A tyrosine on a β-strand of the target, a cupin domain-containing protein from Bacteroidota, lay at the heart of this site, within reach of a nanobody's framework and loops alike. The structures and binding effects described here were computed rather than measured, and may be mistaken.

Target: MYESSRVKEGGPALHTHFDQDEMWYVLEGEFLIKVGDVIHQAKAGDTVFGPRNVPHCFAKIGKGDGRLLMTFQPAGKMEAFFQKVSEGALKTMSEAEQDKFREEHGFKRVGPPINQLKK

Starting nanobody: QVQLVESGGGSVQAGGSLRLSCAASGVTLSNFNVGWFRQAPGKQREFVAAIIRIGDIIYYADSVKGRFTITRDNAKNTMYLQMDSLKPEDTAVYYCNAAYFDSSRKRQNYWGQGTQVTVSS

In silico complex, binder last:
């Protein structure tokens, strides 16, 4: 299962997947990608791997738009998650409801986004 | 020691076809995410097509979807880009890319030297 994202700045909070490994392939722009305690600087053509049960996140850096291809192995409920988000599911949820929704789809937030992590 | 060598570029009229090849040495391409990128004069390098190692997922840029086909021949350690229904906006230098993502090894990212494709109207 794969998902393509266009990112102008920032990125998601630190999270873990219970049963899915994740891979990022940078299609455009430059990103920081955190996997465990390691922060990778990745640009077009770079690949980074995020094992299940290891906290990870990413953030767009530099000027212009970024574009990532993400894959999940096995897919689990990630396709359903992205479909529901594209339909606006999160817009009607509190933060607590959003956390429950993520856990129902196999992952949870475990920390802040990269731009809020201690340097 | 690692080399990616593109070939098959050239000039063609709009509506025509070309097949690009990327022959690899020093690595086994089936262990990598492999892809094609292109760069026109005065523009940023842009993504064209990729084969993602995990799941053998094939992904295309919207601008080439339905016209271009990426393939890999593991026996020849070579990746191809079949380009059909070519348009003047496809004119660019085309680069092959191989990226390694094994967590037990250093990240590796290899590029070819590029091959020119020119599409005249």
């Amino acid at each position: 299962m794969y998902e393509s994202s266009r990112v102008k700045e920032g990125g998601p909070a630190l999270h873990t997947h219970f049963d899915q490994d994740e891979m990022w392939y940078v299609l455009e722009g430059e990103f920081l990608i955190k996997v465990g305690d390691v922060i990778h600087q990745a640009k077009a053509g770079d690949t980074v791997f995020g094992p299940r049960n290891v906290p990870h996140c990413f953030a767009k850096i530099g000027k212009g738009d970024g574009r990532l291809l993400m894959t999940f192995q096995p897919a689990g409920k990630m396709e359903a998650f992205f479909q529901k988000v594209s339909e606006g599911a999160l817009k009607t949820m509190s933060e607590a409801e959003q956390d429950k929704f993520r856990e129902e789809h196999g992952f949870k937030r475990v920390g802040p986004p990269i731009n809020q992590l201690k340097k | 020691q690692v080399q990616l060598v593109e070939s098959g570029g050239g000039s063609v009229q709009a509506g025509g076809s070309l097949r690009l090849s990327c022959a690899a040495s020093g690595v086994t391409l089936s262990n990598f995410n492999v892809g094609w990128f292109r760069q026109a004069p005065g523009k940023q390098r842009e993504f064209v097509a990729a084969i993602i190692r995990i799941g053998d997922i094939i992904y295309y840029a919207d601008s080439v979807k339905g016209r271009f086909t990426i393939t890999r021949d593991n026996a020849k350690n070579t990746m191809y880009l079949q380009m059909d229904s070519l348009k003047p906006e496809d004119t660019a230098v085309y680069y092959c890319n191989a990226a390694y993502f094994d967590s037990s090894r250093k990240r590796q990212n290899y590029w070819g030297q590029g091959t020119q494709v020119t599409v005249s109207s």

Numbering is sequential along each chain, not by an antibody scheme. That tyrosine, the target's Tyr25, met the binder's Phe37 and Ile52 and hydrogen-bonded to its Asn97. The binder's CDR2 reached across to the target's Tyr2, Leu69 and Gln73, while CDR3 followed the strand from Gly45 to Phe49. Each variant was built on, and compared with, the current lead, initially this nanobody.

Aspartate in place of Ile52 and glycine in place of Tyr59, both in CDR2, probably left the binder holding the target far less tightly. No reliable complex emerged. Ile52 had rested against the target's Met23, Tyr25 and Leu69, a greasy place for a charge. Tyr59 had lain against the target's Tyr2, Ser4, Leu27 and Leu69 and hydrogen-bonded to Ser4 and Arg67, which glycine has no side chain to do.

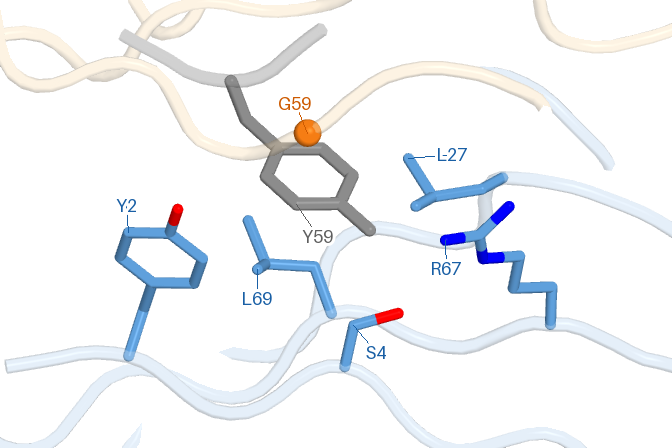
Glycine in place of Tyr59, with the old side chain gray, the new residue orange, and the target's Tyr2, Ser4, Leu27, Arg67 and Leu69 blue. The close-ups each come from a single predicted structure, whose polar contacts are dashed; the text follows the consensus of the predictions, so the two can differ.

Valine in place of Tyr59, with isoleucine in place of Ala99 in CDR3, made for a far worse predicted binder. The variant could not be placed with confidence. Valine lacks tyrosine's reach and hydroxyl, and isoleucine may have crowded the spot where Ala99 grazed the target's Tyr25, Gly45 and Thr47.

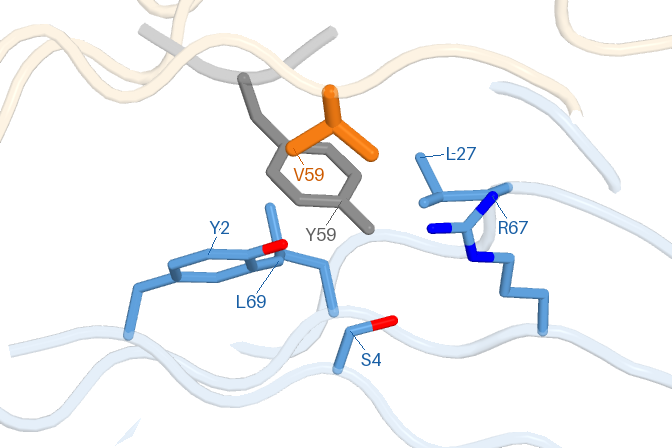
Valine in place of Tyr59, beside the target's Tyr2, Ser4, Leu27, Arg67 and Leu69.

Introduced together, phenylalanine in place of Gly35 in CDR1 and glutamine in place of Ile52 severely compromised the modelled affinity. No dependable pose was found. Gly35 had just brushed the target's Tyr25, perhaps leaving no room for a ring, while glutamine brought a polar amide to Ile52's hydrophobic patch.

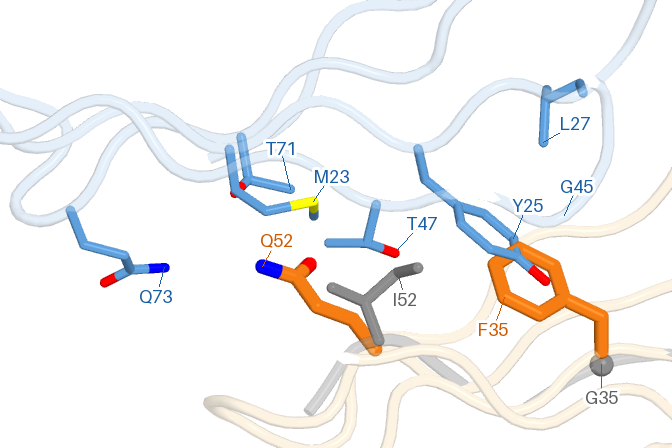
Glutamine in place of Ile52 and phenylalanine in place of Gly35, overlaid on the earlier pose near the target's Met23, Tyr25, Leu27 and Thr47.

Checked in silico, aspartate in place of Tyr59 with tryptophan in place of Phe101 in CDR3 looked like a large downgrade. The binding mode became uncertain. Aspartate might in principle pair with the target's Arg67, but could hardly cover the leucines as tyrosine had. Tryptophan may also have been too bulky where Phe101 met the target's Thr47 and Phe49.

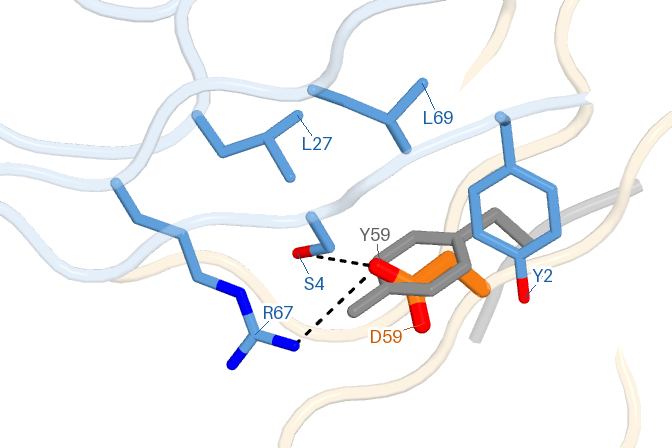
Aspartate in place of Tyr59, with the target's Tyr2, Ser4, Leu27, Arg67 and Leu69.

Glutamine in place of Asn33 in CDR1 and histidine in place of Asn109 in CDR3 were predicted to loosen binding greatly. Neither new residue could be located reliably against the target. Asn33 had hydrogen-bonded to the target's Thr47, and Asn109 to its Asp46. Both replacements can form such bonds, so their greater size may have been the difficulty.

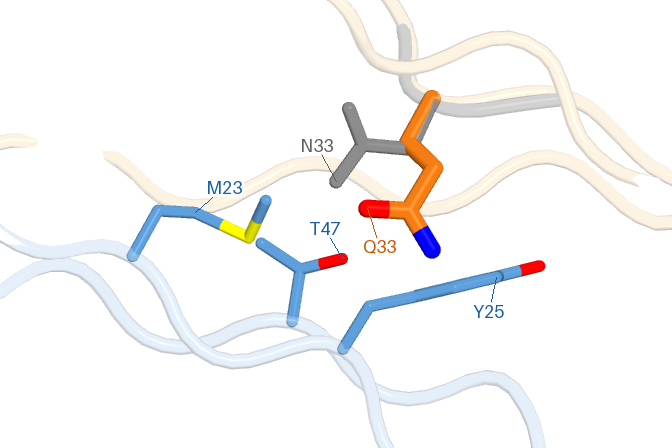
Glutamine in place of Asn33, overlaid on the earlier pose by the target's Met23, Tyr25 and Thr47.

Against this target, alanine in place of Asn97 and phenylalanine in place of Asn109, both in CDR3, made for a much poorer binder in the prediction. There was no trustworthy complex to inspect. Alanine could not keep Asn97's hydrogen bond to the target's Tyr25, and phenylalanine offered a large ring where an amide had bonded to the target's Asp46.

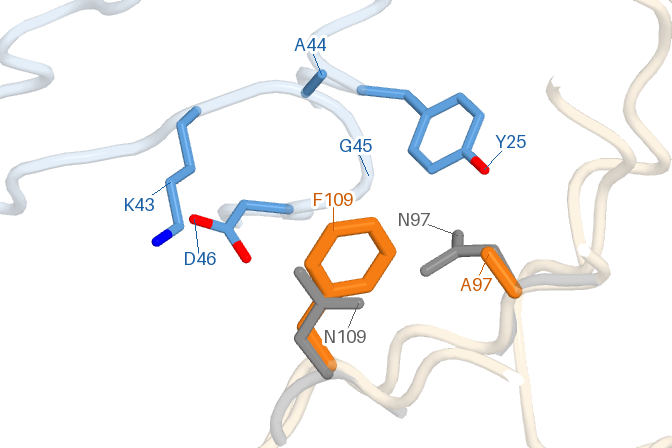
Phenylalanine in place of Asn109 and alanine in place of Asn97, overlaid on the earlier pose near the target's Tyr25, Gly45 and Asp46.

Leucine in place of Gly35, introduced with valine in place of Ile57 in CDR2, gave a sharply reduced computed affinity. The pose was left unresolved. Valine only trimmed a side chain that had leaned on the target's Tyr2, so crowding of the target's Tyr25 by leucine seemed the likelier cause, though the two were never separated.

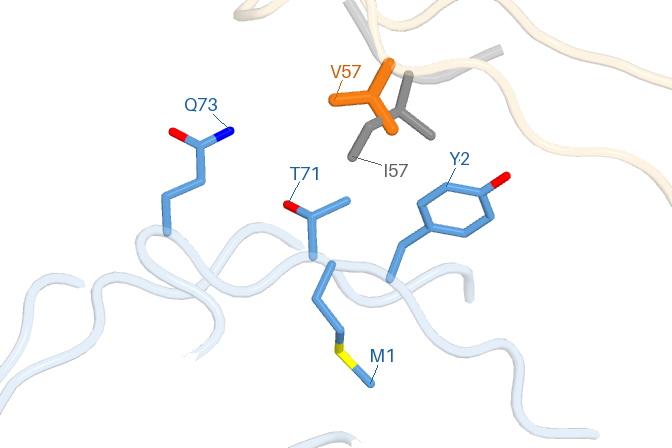
Valine in place of Ile57, near the target's Met1, Tyr2, Thr71 and Gln73.

In silico, leucine in place of Phe101 with valine in place of Asn109 looked like an upgrade. Where Phe101 had met the target's Thr47 and Phe49, Leu101 met Met23 and Thr47. Val109 gave up the hydrogen bond to the target's Asp46 but stayed against that residue. The binder's Asn97 also settled against the target's Gly45 and hydrogen-bonded to its backbone, suggesting that the compact pair let CDR3 seat better. With both mutations, this variant became the current lead.

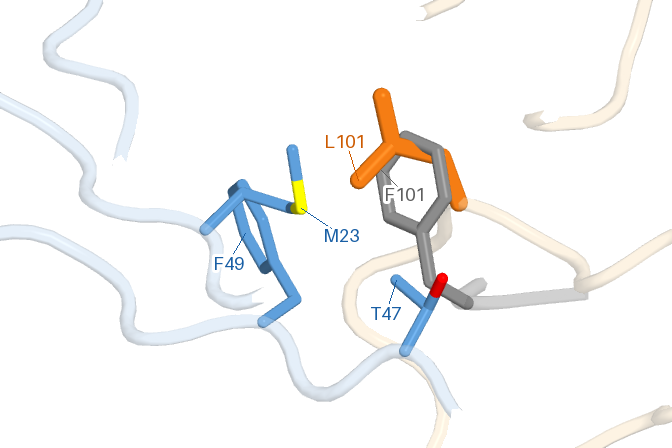
Leucine in place of Phe101, with the target's Met23, Thr47 and Phe49.

Glutamine in place of Tyr59 and asparagine in place of Ser103 in CDR3 probably left the binder gripping less tightly. Gln59 bonded to the target's Arg67 and touched Leu69, but lost Tyr2, Ser4 and Leu27. Asn103 reached the target's Phe49, where serine had had no steady partner, and the backbone of the binder's Tyr60 bonded to Arg67. However, the binder's Phe37 and Ala50 left the target's Tyr25, and its Arg107 lost a bond to the target's Gln41 backbone. The new contacts apparently did not repay these losses.

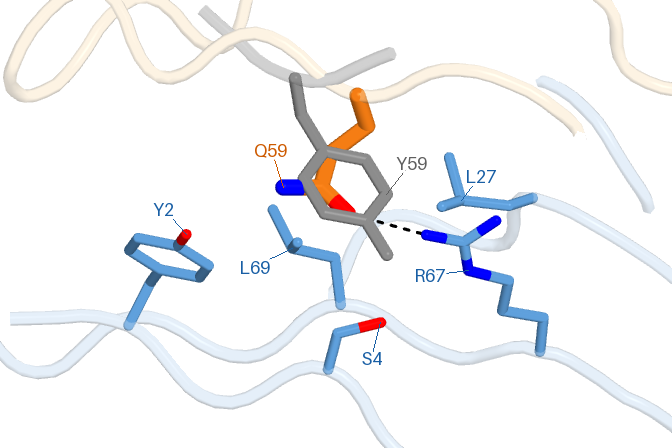
Glutamine in place of Tyr59, among the target's Tyr2, Ser4, Leu27, Arg67 and Leu69.

Glutamate in place of Ser103 and asparagine in place of Val109 made for a worse predicted binder. Glu103, like serine, found no lasting partner. Asn109 recovered its hydrogen bond to the target's Asp46, and the binder's Arg105 reached the target's Pro51. Yet the binder's Asn97 lost its bond to the target's Gly45, and Tyr59 slipped off Leu69. This hinted that valine helped seat Asn97, although the glutamate could have contributed.

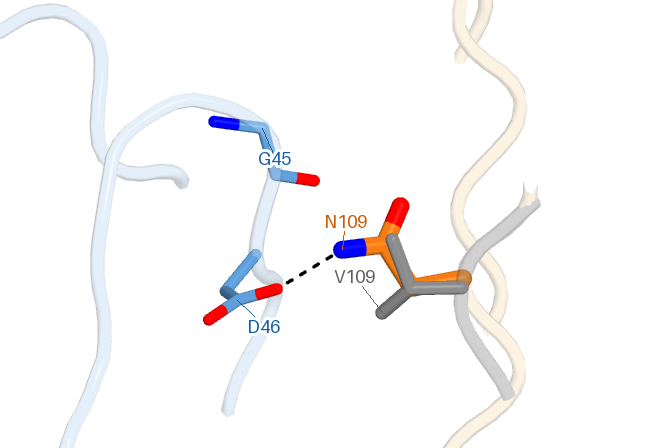
Asparagine in place of Val109, beside the target's Gly45 and Asp46.

Introduced into the binder, aspartate in place of Asn33 and tyrosine in place of Arg107 in CDR3 badly compromised the predicted affinity. No convincing arrangement was found. Asn33 had touched the target's Tyr25 and bonded to Thr47, a role that a charged side chain unable to donate hydrogen bonds might fill poorly. Tyrosine could not reproduce Arg107's salt bridge with the target's Asp46, and its bond to the Gln41 backbone was also at risk.

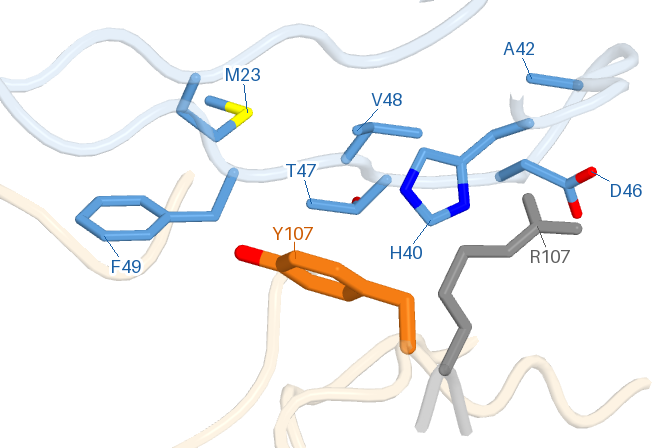
Tyrosine in place of Arg107, overlaid on the earlier pose near the target's His40, Asp46, Thr47 and Val48.

Checked computationally, leucine in place of Ile57 with valine in place of Asn97 looked like a major step down. The complex could not be modelled with assurance. Leucine was a modest change of shape beside the target's Tyr2. Valine, however, could make neither of Asn97's hydrogen bonds, to the target's Tyr25 and Gly45 backbone, and was the more obvious suspect.

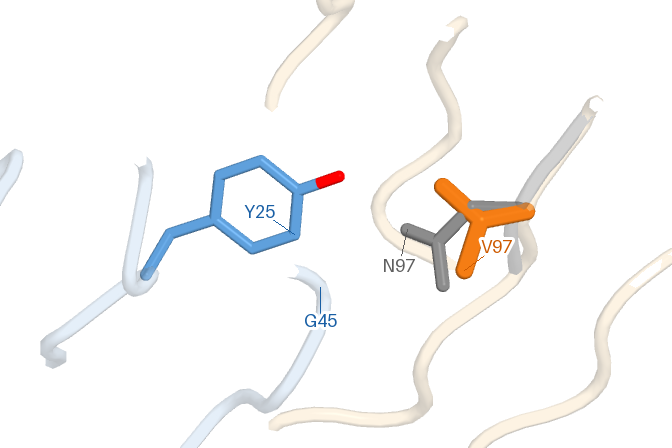
Valine in place of Asn97, overlaid on the earlier pose at the target's Tyr25 and Gly45.

Leucine in place of Arg105 and alanine in place of Arg107, both in CDR3, probably weakened binding greatly. The variant's position on the target was uncertain. Arg105 had lain against the target's Val38, a contact leucine might plausibly keep, but alanine had nothing to offer the target's Asp46 or Gln41. The pair also stripped positive charge from a loop facing an acidic residue.

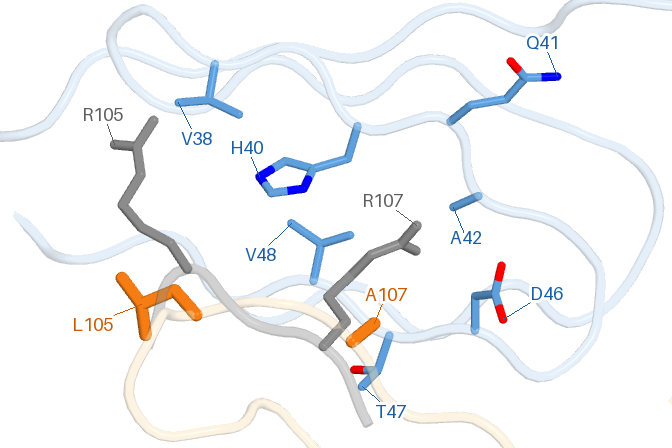
Alanine in place of Arg107 and leucine in place of Arg105, with the target's Val38, His40, Gln41 and Asp46.

Methionine in place of Ile54 in CDR2 and serine in place of Asp102 in CDR3 made for a better predicted binder. Ile54 had reached only the target's Gln73, whereas the longer, flexible Met54 also lay against Asp21, Glu22, Met23, Phe49 and Phe72. Asp102 had had no stable contact, but Ser102 formed a backbone-to-backbone hydrogen bond with the target's Phe49. The binder's Ser103 backbone also bonded to the target's His40, and its Phe47 met Tyr25. Either mutation could have driven the gain, and both were carried into the current lead.

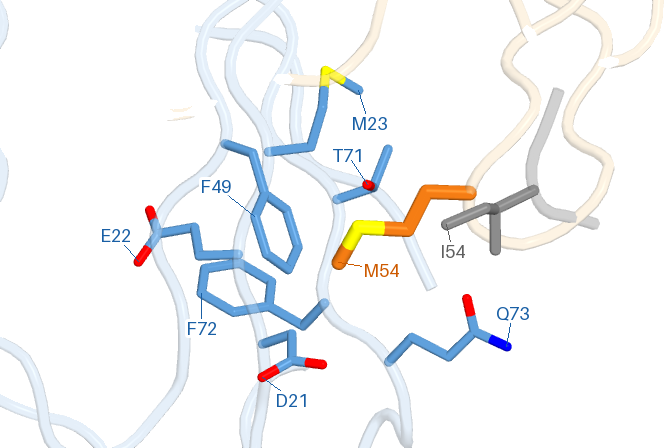
Methionine in place of Ile54, among the target's Asp21, Glu22, Met23, Phe49, Phe72 and Gln73.

Leucine in place of Ala99 and histidine in place of Arg105 gave a heavily compromised modelled affinity. No credible pose remained. Ala99 had sat against the target's Thr47, where leucine, like isoleucine earlier, may have been too large. Histidine also shortened the side chain that had reached the target's Val38.

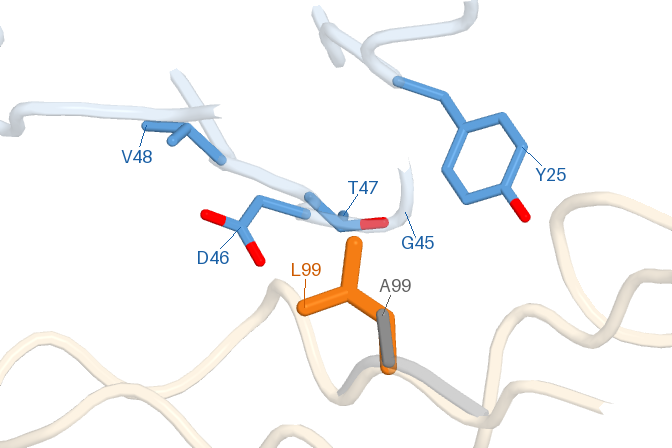
Leucine in place of Ala99, overlaid on the earlier pose near the target's Tyr25, Gly45, Asp46 and Thr47.

In silico, phenylalanine in place of both Met54 and Leu101 looked like a downgrade. Phe54 kept none of methionine's contacts steadily, perhaps because a rigid ring could not follow the same path. Phe101 retained leucine's contacts, by then the target's Met23 and Phe49, and added Thr47. Even so, the binder's Ser102 lost its backbone bond to Phe49, its Phe47 left the target's Tyr25, and its Ile57 left Thr71.

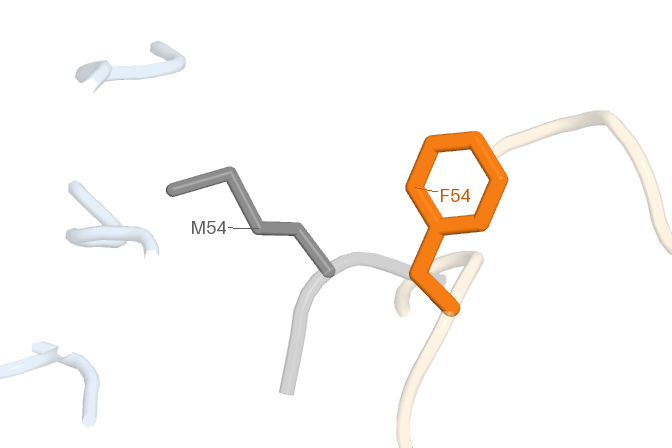
Phenylalanine in place of Met54, with the old binder overlaid on the new pose and no target residue near enough to draw.

The best design overall carried methionine in place of Ile54, leucine in place of Phe101, serine in place of Asp102 and valine in place of Asn109. It was predicted to bind far better than the starting nanobody, with moderate confidence in its interface.

Final nanobody: QVQLVESGGGSVQAGGSLRLSCAASGVTLSNFNVGWFRQAPGKQREFVAAIIRMGDIIYYADSVKGRFTITRDNAKNTMYLQMDSLKPEDTAVYYCNAAYLSSSRKRQVYWGQGTQVTVSS

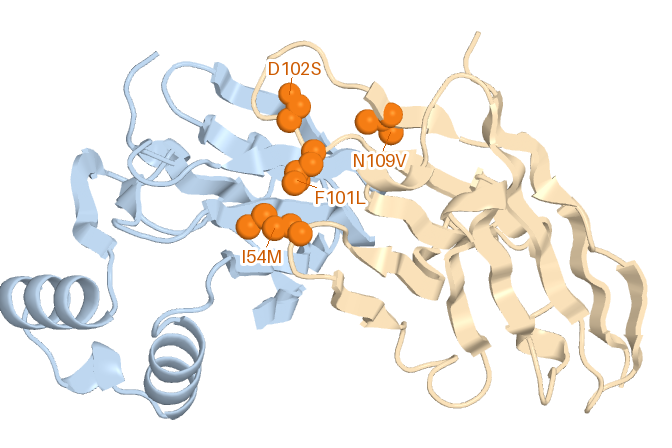
The whole final complex, with the target pale blue, the binder pale orange and the side chains that differ from the start as orange spheres.

Because mutations came in pairs, the preferences at single positions remained inferences. The predictions favored enclosing the target's Tyr25 with the binder's hydrophobic Phe37, Phe47 and Ile52, while Asn97 bonded to it and to Gly45, and Asn33 to Thr47. In CDR2 they favored Tyr59 spanning the target's Tyr2, Ser4, Leu27 and Leu69, Ile57 against Tyr2, and a flexible methionine at 54 reaching Met23 and Phe49. In CDR3 they favored moderate-sized aliphatic residues at 101 and 109, a small neutral residue at 102 with its backbone paired to the target's Phe49, and Arg107 bridging to Asp46. They argued against bulk at binder positions 35 and 99, polar residues at 52, a ring at 54, and giving up Tyr59, Arg107 or the amides of Asn33 and Asn97.